# Fitting a minibinder to a nuclear transport factor 2 family protein

A phenylalanine sits on a helix of our target, a nuclear transport factor 2 family protein, with leucine, methionine, arginine and phenylalanine side chains from the binder gathered around it. Elsewhere the site offers greasy strands and a loop rich in acidic residues.

The target sequence: MVIRRSAGVEAVVEQFYDVMRGVGSAEELLSSDMTVAIGTDEEEWDTDHAGAVAGFFSQSQEAGSVTVQAGSPRGFSDGGFGWFQDRALVTLADGESVPVRVTGVVRFEDGRWRLVQVHVSIGLPNAELGLDLTTNPGAQRGG

The starting minibinder, 94 residues long: GRDRIKRIRERLYREFGGFYISRPPFRALQNAGEVEPDELLEAAQEVKRILGPEGFKRMLRFVARQLDLERIREVVKDRDEELFRILEEVIRER

All structures and binding outcomes here are computed by a model, not measured. Each mutant is made from the working design, the best one so far, and is compared with it. Changes are always in the binder, and target residues are labelled as such.

## Helices 2 and 4, and the front of helix 1

Swapped into the starting design, Q to K at position 30 and F to Q at position 62 are predicted to impair binding severely. Binder Q30, in helix 2, rests on target A50, while F62, in helix 4, nestles among target residues including L30, V53 and F57. The mutant cannot be placed reliably on the target. Losing a well-packed ring is a plausible cause, but the two changes are not separated.

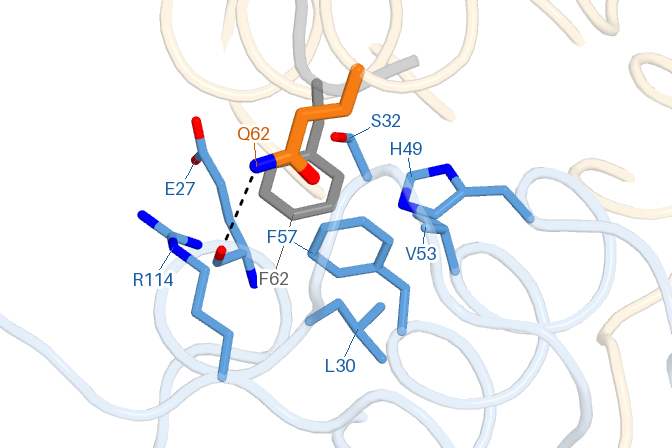
F to Q at position 62, with the old side chain gray, the new one orange, and target residues including L30, V53 and F57 blue. Here and below, any dashes link polar atoms that lie close in one sampled model; the text goes by what most predictions agree on, which may be fewer bonds.

The call on I to T at position 5: probably no change in predicted affinity. In helix 1, threonine leans on target L124 as isoleucine does, so this contact seems to tolerate a smaller, more polar residue. The working design keeps I5.

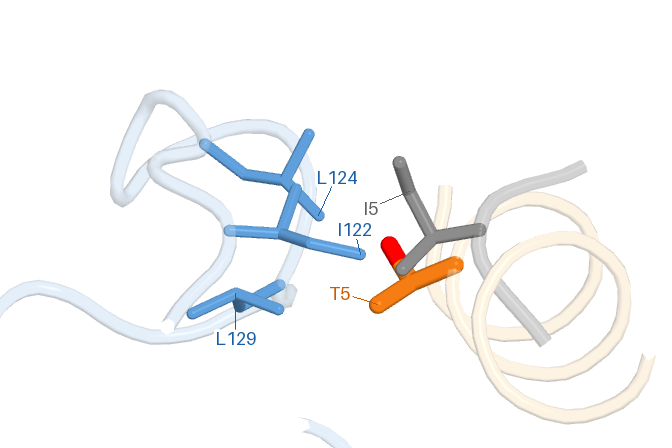
I to T at position 5, beside target I122, L124 and L129.

R to Q at position 9 with Y to R at position 13 improves predicted binding. Binder R9 only grazes the acidic loop, whereas Q9 packs against target T40 and D41 and hydrogen bonds to the T40 backbone. Position 13 trades contact with target D41 for E44, where a positive charge should be welcome. Either change could be responsible, and both are carried forward.

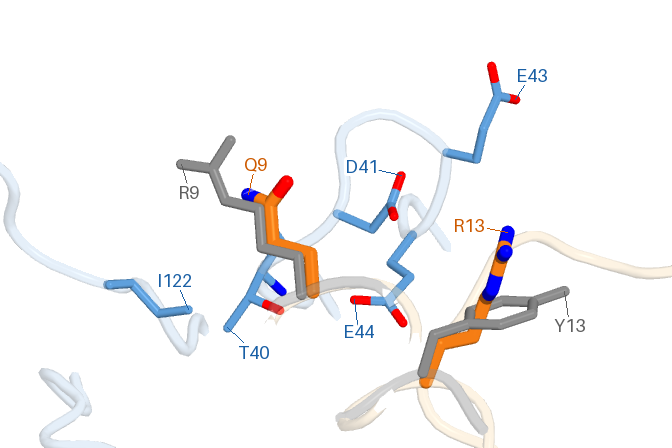
R to Q at position 9 and Y to R at position 13, with target T40, D41, E43 and E44.

## Around target F57 and E27

Relative to the working design, F to M at position 62 gives a roughly equivalent predicted binder. Methionine gives up target S31 and S32 but keeps E27, L30, V53 and F57, and its backbone hydrogen bonds to target H49. A flexible hydrophobic chain can apparently stand in for the ring. F62 stays.

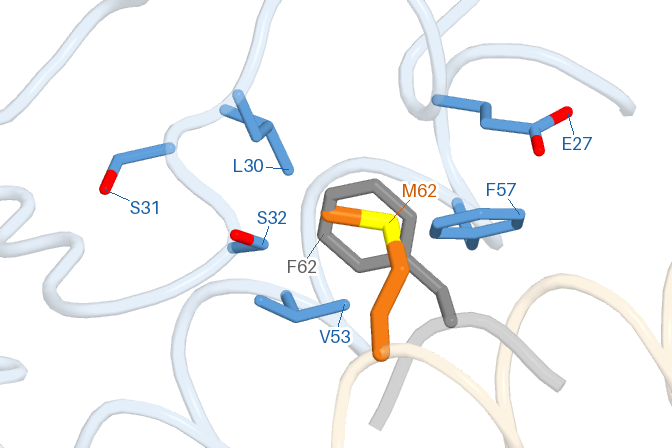
F to M at position 62, among target E27, L30, V53 and F57.

Introduced together, Q to Y at position 30 and R to T at position 58 impair modelled binding. Tyrosine touches target A50 and G51 but lacks the hydrogen bond that Q30 now makes to the A50 backbone. Threonine still meets target E27 and F57 but cannot replace arginine's salt bridge to E27. Either lost bond might matter, and neither change is kept.

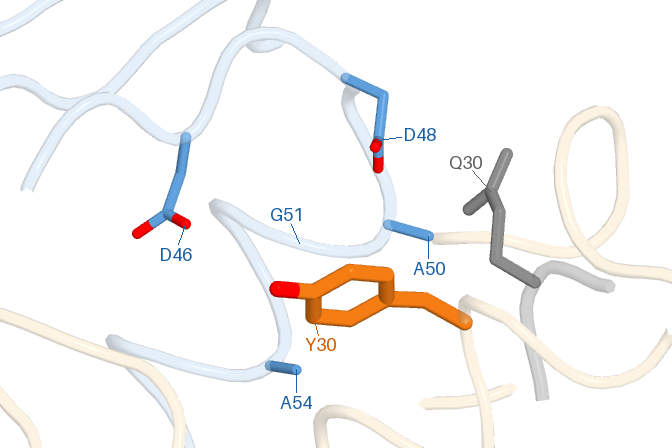
Q to Y at position 30 near target D48, A50 and G51, with the old binder laid onto the new pose.

The call on R to F at position 58: a large predicted loss of affinity. Arginine pairs its charged tip with target E27 and lies against target F57. With phenylalanine, no dependable bound arrangement emerges, suggesting that hydrophobic bulk cannot replace the charge pairing. R58 stays.

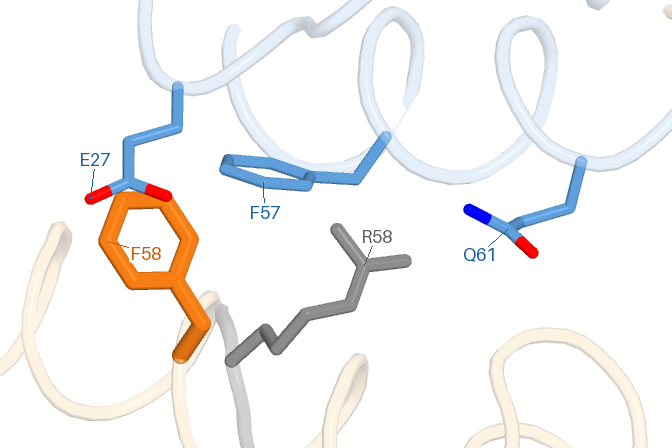
R to F at position 58, with target E27, F57 and Q61.

G to A at position 55 improves computed binding. Both residues only brush target F57 and Q61, so direct contact does not explain it. Alanine favors helices more than glycine does and may steady helix 4. Elsewhere, as some contacts drop away, binder G18 gains a backbone hydrogen bond to target S58, and binder R23 a salt bridge to target D46. A55 joins the working design.

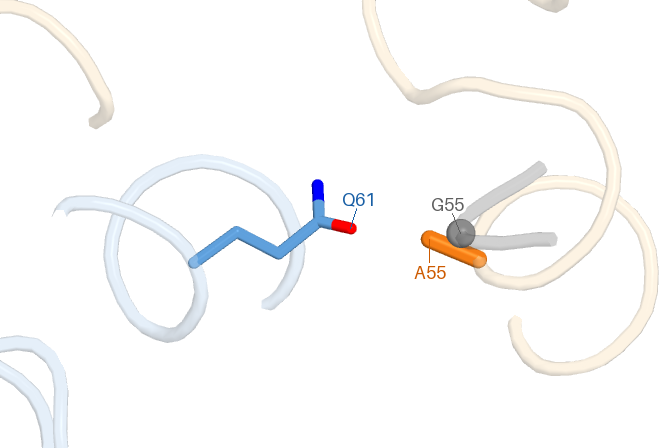
G to A at position 55, beside target Q61.

## The far end of helix 1 and its loop

Compared with the working design, F to T at position 19 makes a poorer predicted binder. The ring sits against target M20, G55, F56 and Q59, while threonine hardly reaches target E44 and Q59. Neighboring binder G18 also loses its backbone hydrogen bonds. Threonine is probably too small and polar for this spot, and F19 stays.

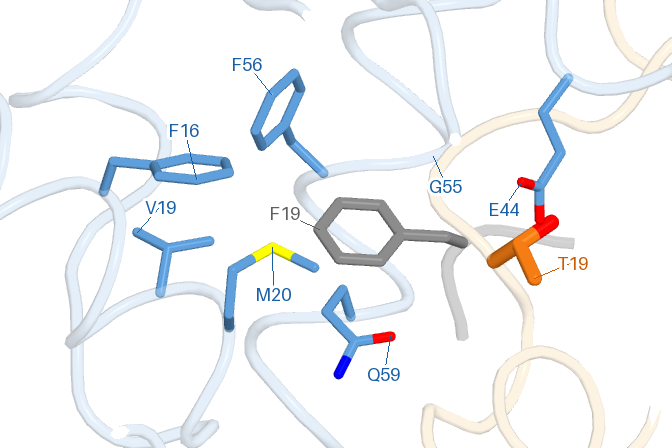
F to T at position 19, with target M20, G55, F56 and Q59.

Swapped into the working design, E to A at position 15 boosts predicted binding. Glutamate lies against hydrophobic target V66 and L92, which alanine merely skims. Less contact can help, perhaps because a charged group no longer has to shed water beside a greasy surface. A15 is carried forward.

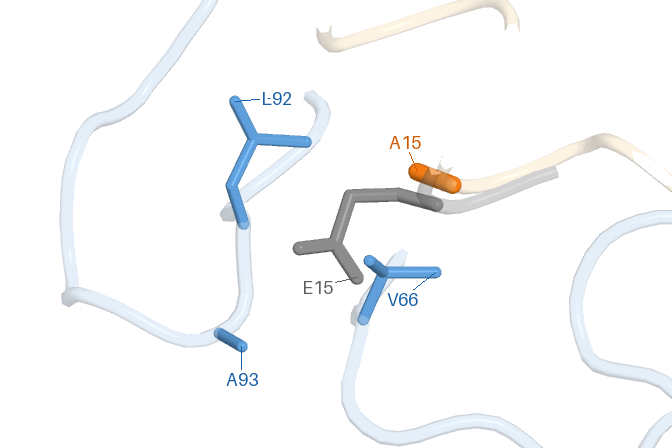
E to A at position 15, beside target V66, L92 and A93.

The call on F to Y at position 19 plus I to M at position 50: a steep drop in predicted affinity. Binder F19 fits against target V19, M20, F56 and Q59, but tyrosine finds no lasting contact. Position 50, in helix 3, has no consistent target partner before or after. Suspicion falls on the tyrosine, though this pair cannot prove it. Both changes are dropped.

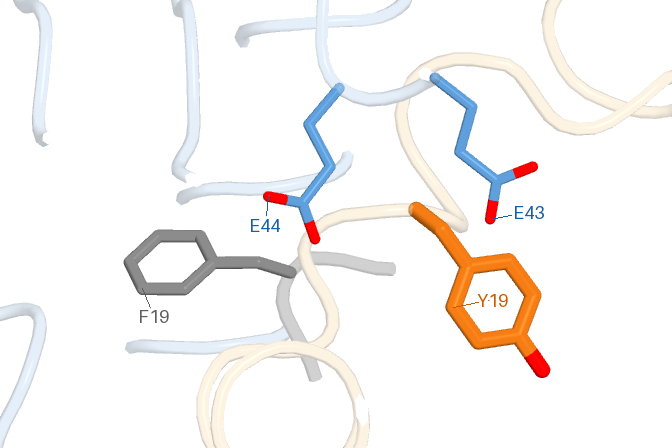
F to Y at position 19 near target E43 and E44, with the old binder laid onto the new pose.

F to Y at position 19 with R to K at position 58 greatly weakens modelled binding. Tyrosine rests on target G55 instead of phenylalanine's hydrophobic partners. Lysine keeps the positive charge, yet scarcely reaches target E27 and F57, and the salt bridge is gone. With both sites disturbed, lysine's share is unknown. Neither change is kept.

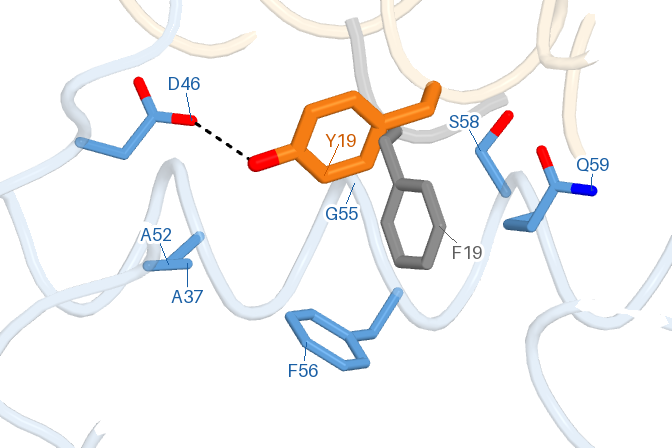
F to Y at position 19, with target G55, F56, S58 and Q59.

Relative to the working design, F to Y at position 19 alone makes a far poorer predicted binder. The ring loses its packing and only glances off target A37, D46, G55 and Q59. The added hydroxyl is thus enough for a large loss, probably because this hydrophobic niche has neither room nor a partner for it. F19 remains.

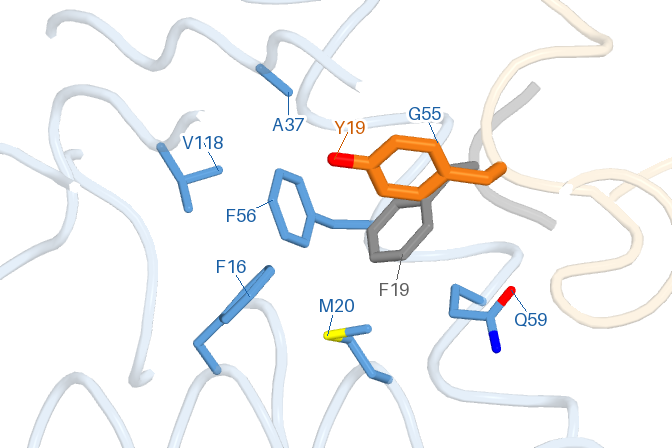
F to Y at position 19, among target M20, A37, F56 and Q59.

Placed in the working design, L to W at position 12 and I to N at position 21 impair predicted binding. Tryptophan keeps leucine's contacts with target T40, V90 and V98, exchanges I122 for V100 and V120, and hydrogen bonds to T40. In the binder's loop, asparagine loses isoleucine's hold on target A54, G55 and S58. That loss or tryptophan's bulk could be the cost, and both changes are dropped.

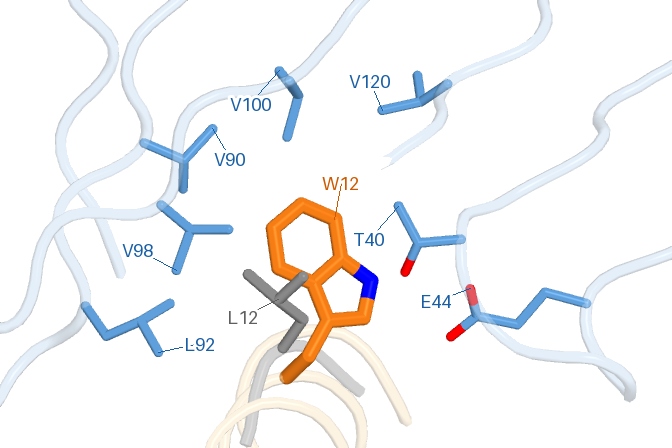
L to W at position 12, with target T40, V90, V98, V100 and V120.

## The contact faces of helices 4, 1 and 2

The call on R to Y at position 58 plus V to H at position 63: a major loss of computed affinity. The changes remove the salt bridge partner of target E27 and put a larger, polar ring where valine meets target V53. The mutant has no trustworthy placement, so there are no new contacts to interpret. The working design stands.

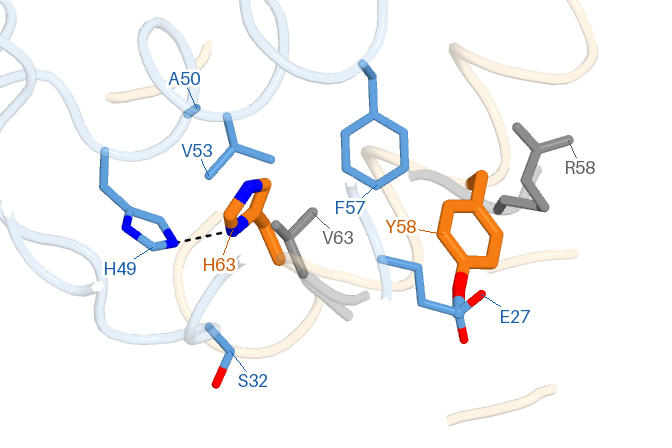
R to Y at position 58 and V to H at position 63, with target E27, H49, V53 and F57.

F to Y at position 16 sharply weakens predicted binding. Both rings touch target M20, Q59, V66 and V90, so their contacts do not explain the drop. Burying a hydroxyl among mostly nonpolar neighbors may be the penalty. The binder keeps F16.

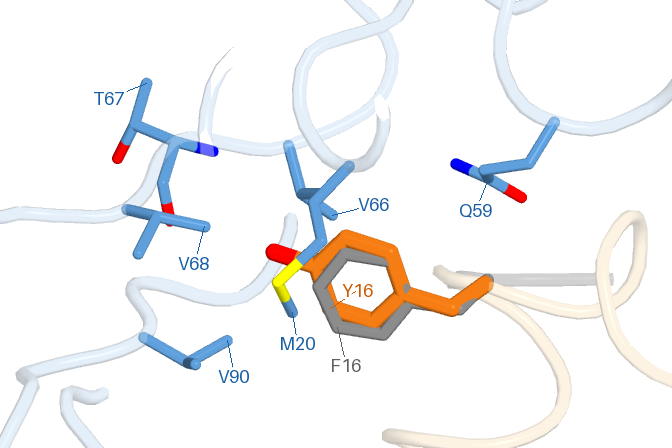
F to Y at position 16, among target M20, Q59, V66 and V90.

Against the working design, F to Q at position 26 yields a poorer predicted binder. In helix 2, phenylalanine covers target G51 and A54, while glutamine touches only G51. A long, flexible polar chain may be a poor match for these small residues. The change is dropped.

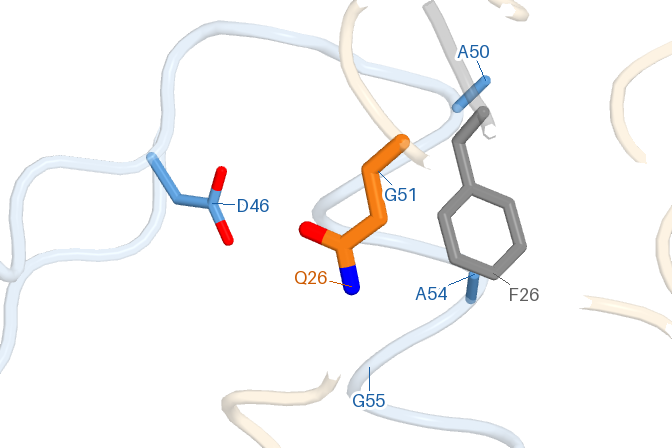
F to Q at position 26, beside target A50, G51 and A54.

Swapped into the working design, R to I at position 2 leaves predicted binding about the same. Isoleucine settles against target L129, which arginine only grazes, but extra packing at the tip of helix 1 seems to add little. R2 stays.

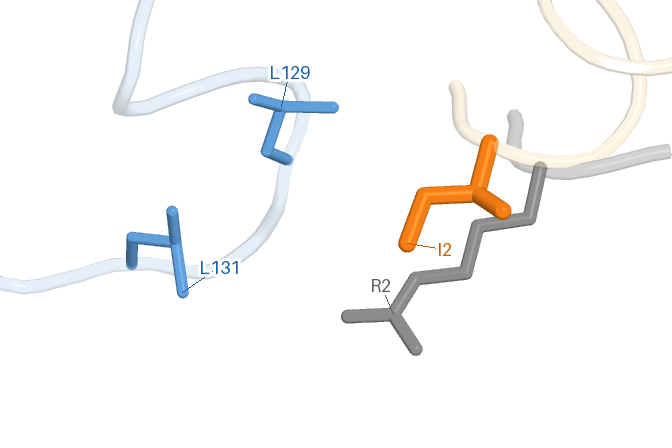
R to I at position 2, with target L129 and L131.

P to A at position 25 with F to T at position 26 improves modelled binding. Position 25 makes no stable target contact in either form. Threonine keeps target G51 and loses A54, just as glutamine does, so local packing does not explain the gain. Binder F19 adds a backbone hydrogen bond to target Q59, and binder Q30 switches its hydrogen bond from target D48 to the A50 backbone. Removing proline or shortening residue 26 may let helix 2 settle differently. Both changes are kept.

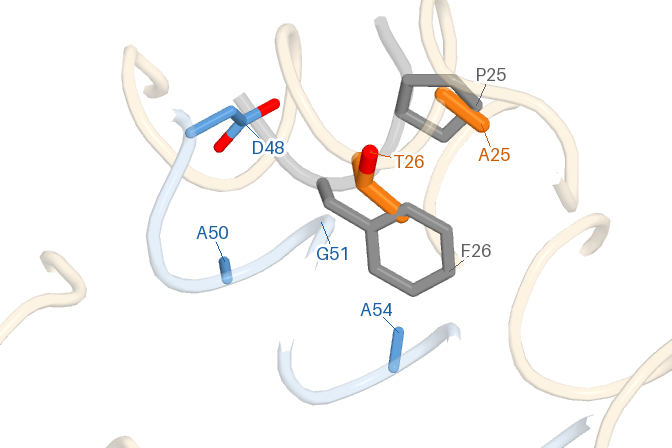
P to A at position 25 and F to T at position 26, with target D48, A50, G51 and A54.

## What this target wants from a binder

The best design overall carries Q9, R13, A15, A25, T26 and A55, and is predicted to bind far better than the start, with a confidently modelled interface.

Its sequence: GRDRIKRIQERLRRAFGGFYISRPATRALQNAGEVEPDELLEAAQEVKRILGPEAFKRMLRFVARQLDLERIREVVKDRDEELFRILEEVIRER

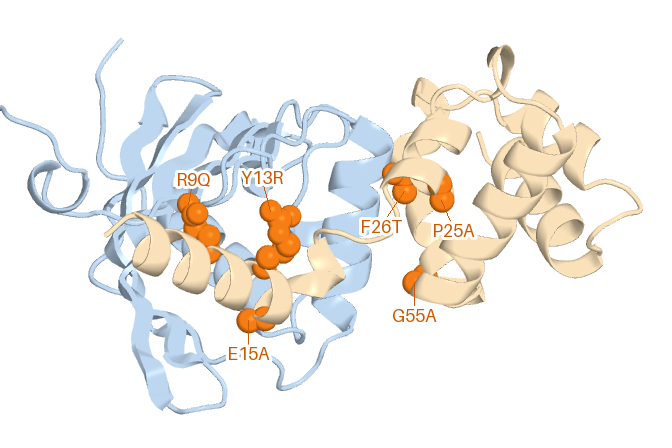
The whole final complex, with the target pale blue, the binder pale orange, and side chains that differ from the start as orange spheres.

The predictions favor unadorned phenylalanines at binder positions 16 and 19, both against target M20. They also favor arginine at position 58, paired with target E27, and a large hydrophobic residue at position 62, where phenylalanine and methionine both serve against target V53 and F57. Binder L12, I21 and V63 add nonpolar packing and Q30 a hydrogen bond, though each is tested only alongside another change.

Around these anchors, the favored design offers Q9 and R13 together to the acidic loop, with R13 ultimately forming salt bridges to target D41, E43 and E44. It uses alanine at positions 15 and 55, and A25 with T26 as a pair. Positions 2 and 5 tolerate the changes tried.

The predictions argue against tyrosine at position 16 or 19, threonine at 19, glutamate at 15, glutamine at 26, and an aromatic ring in place of the arginine at 58.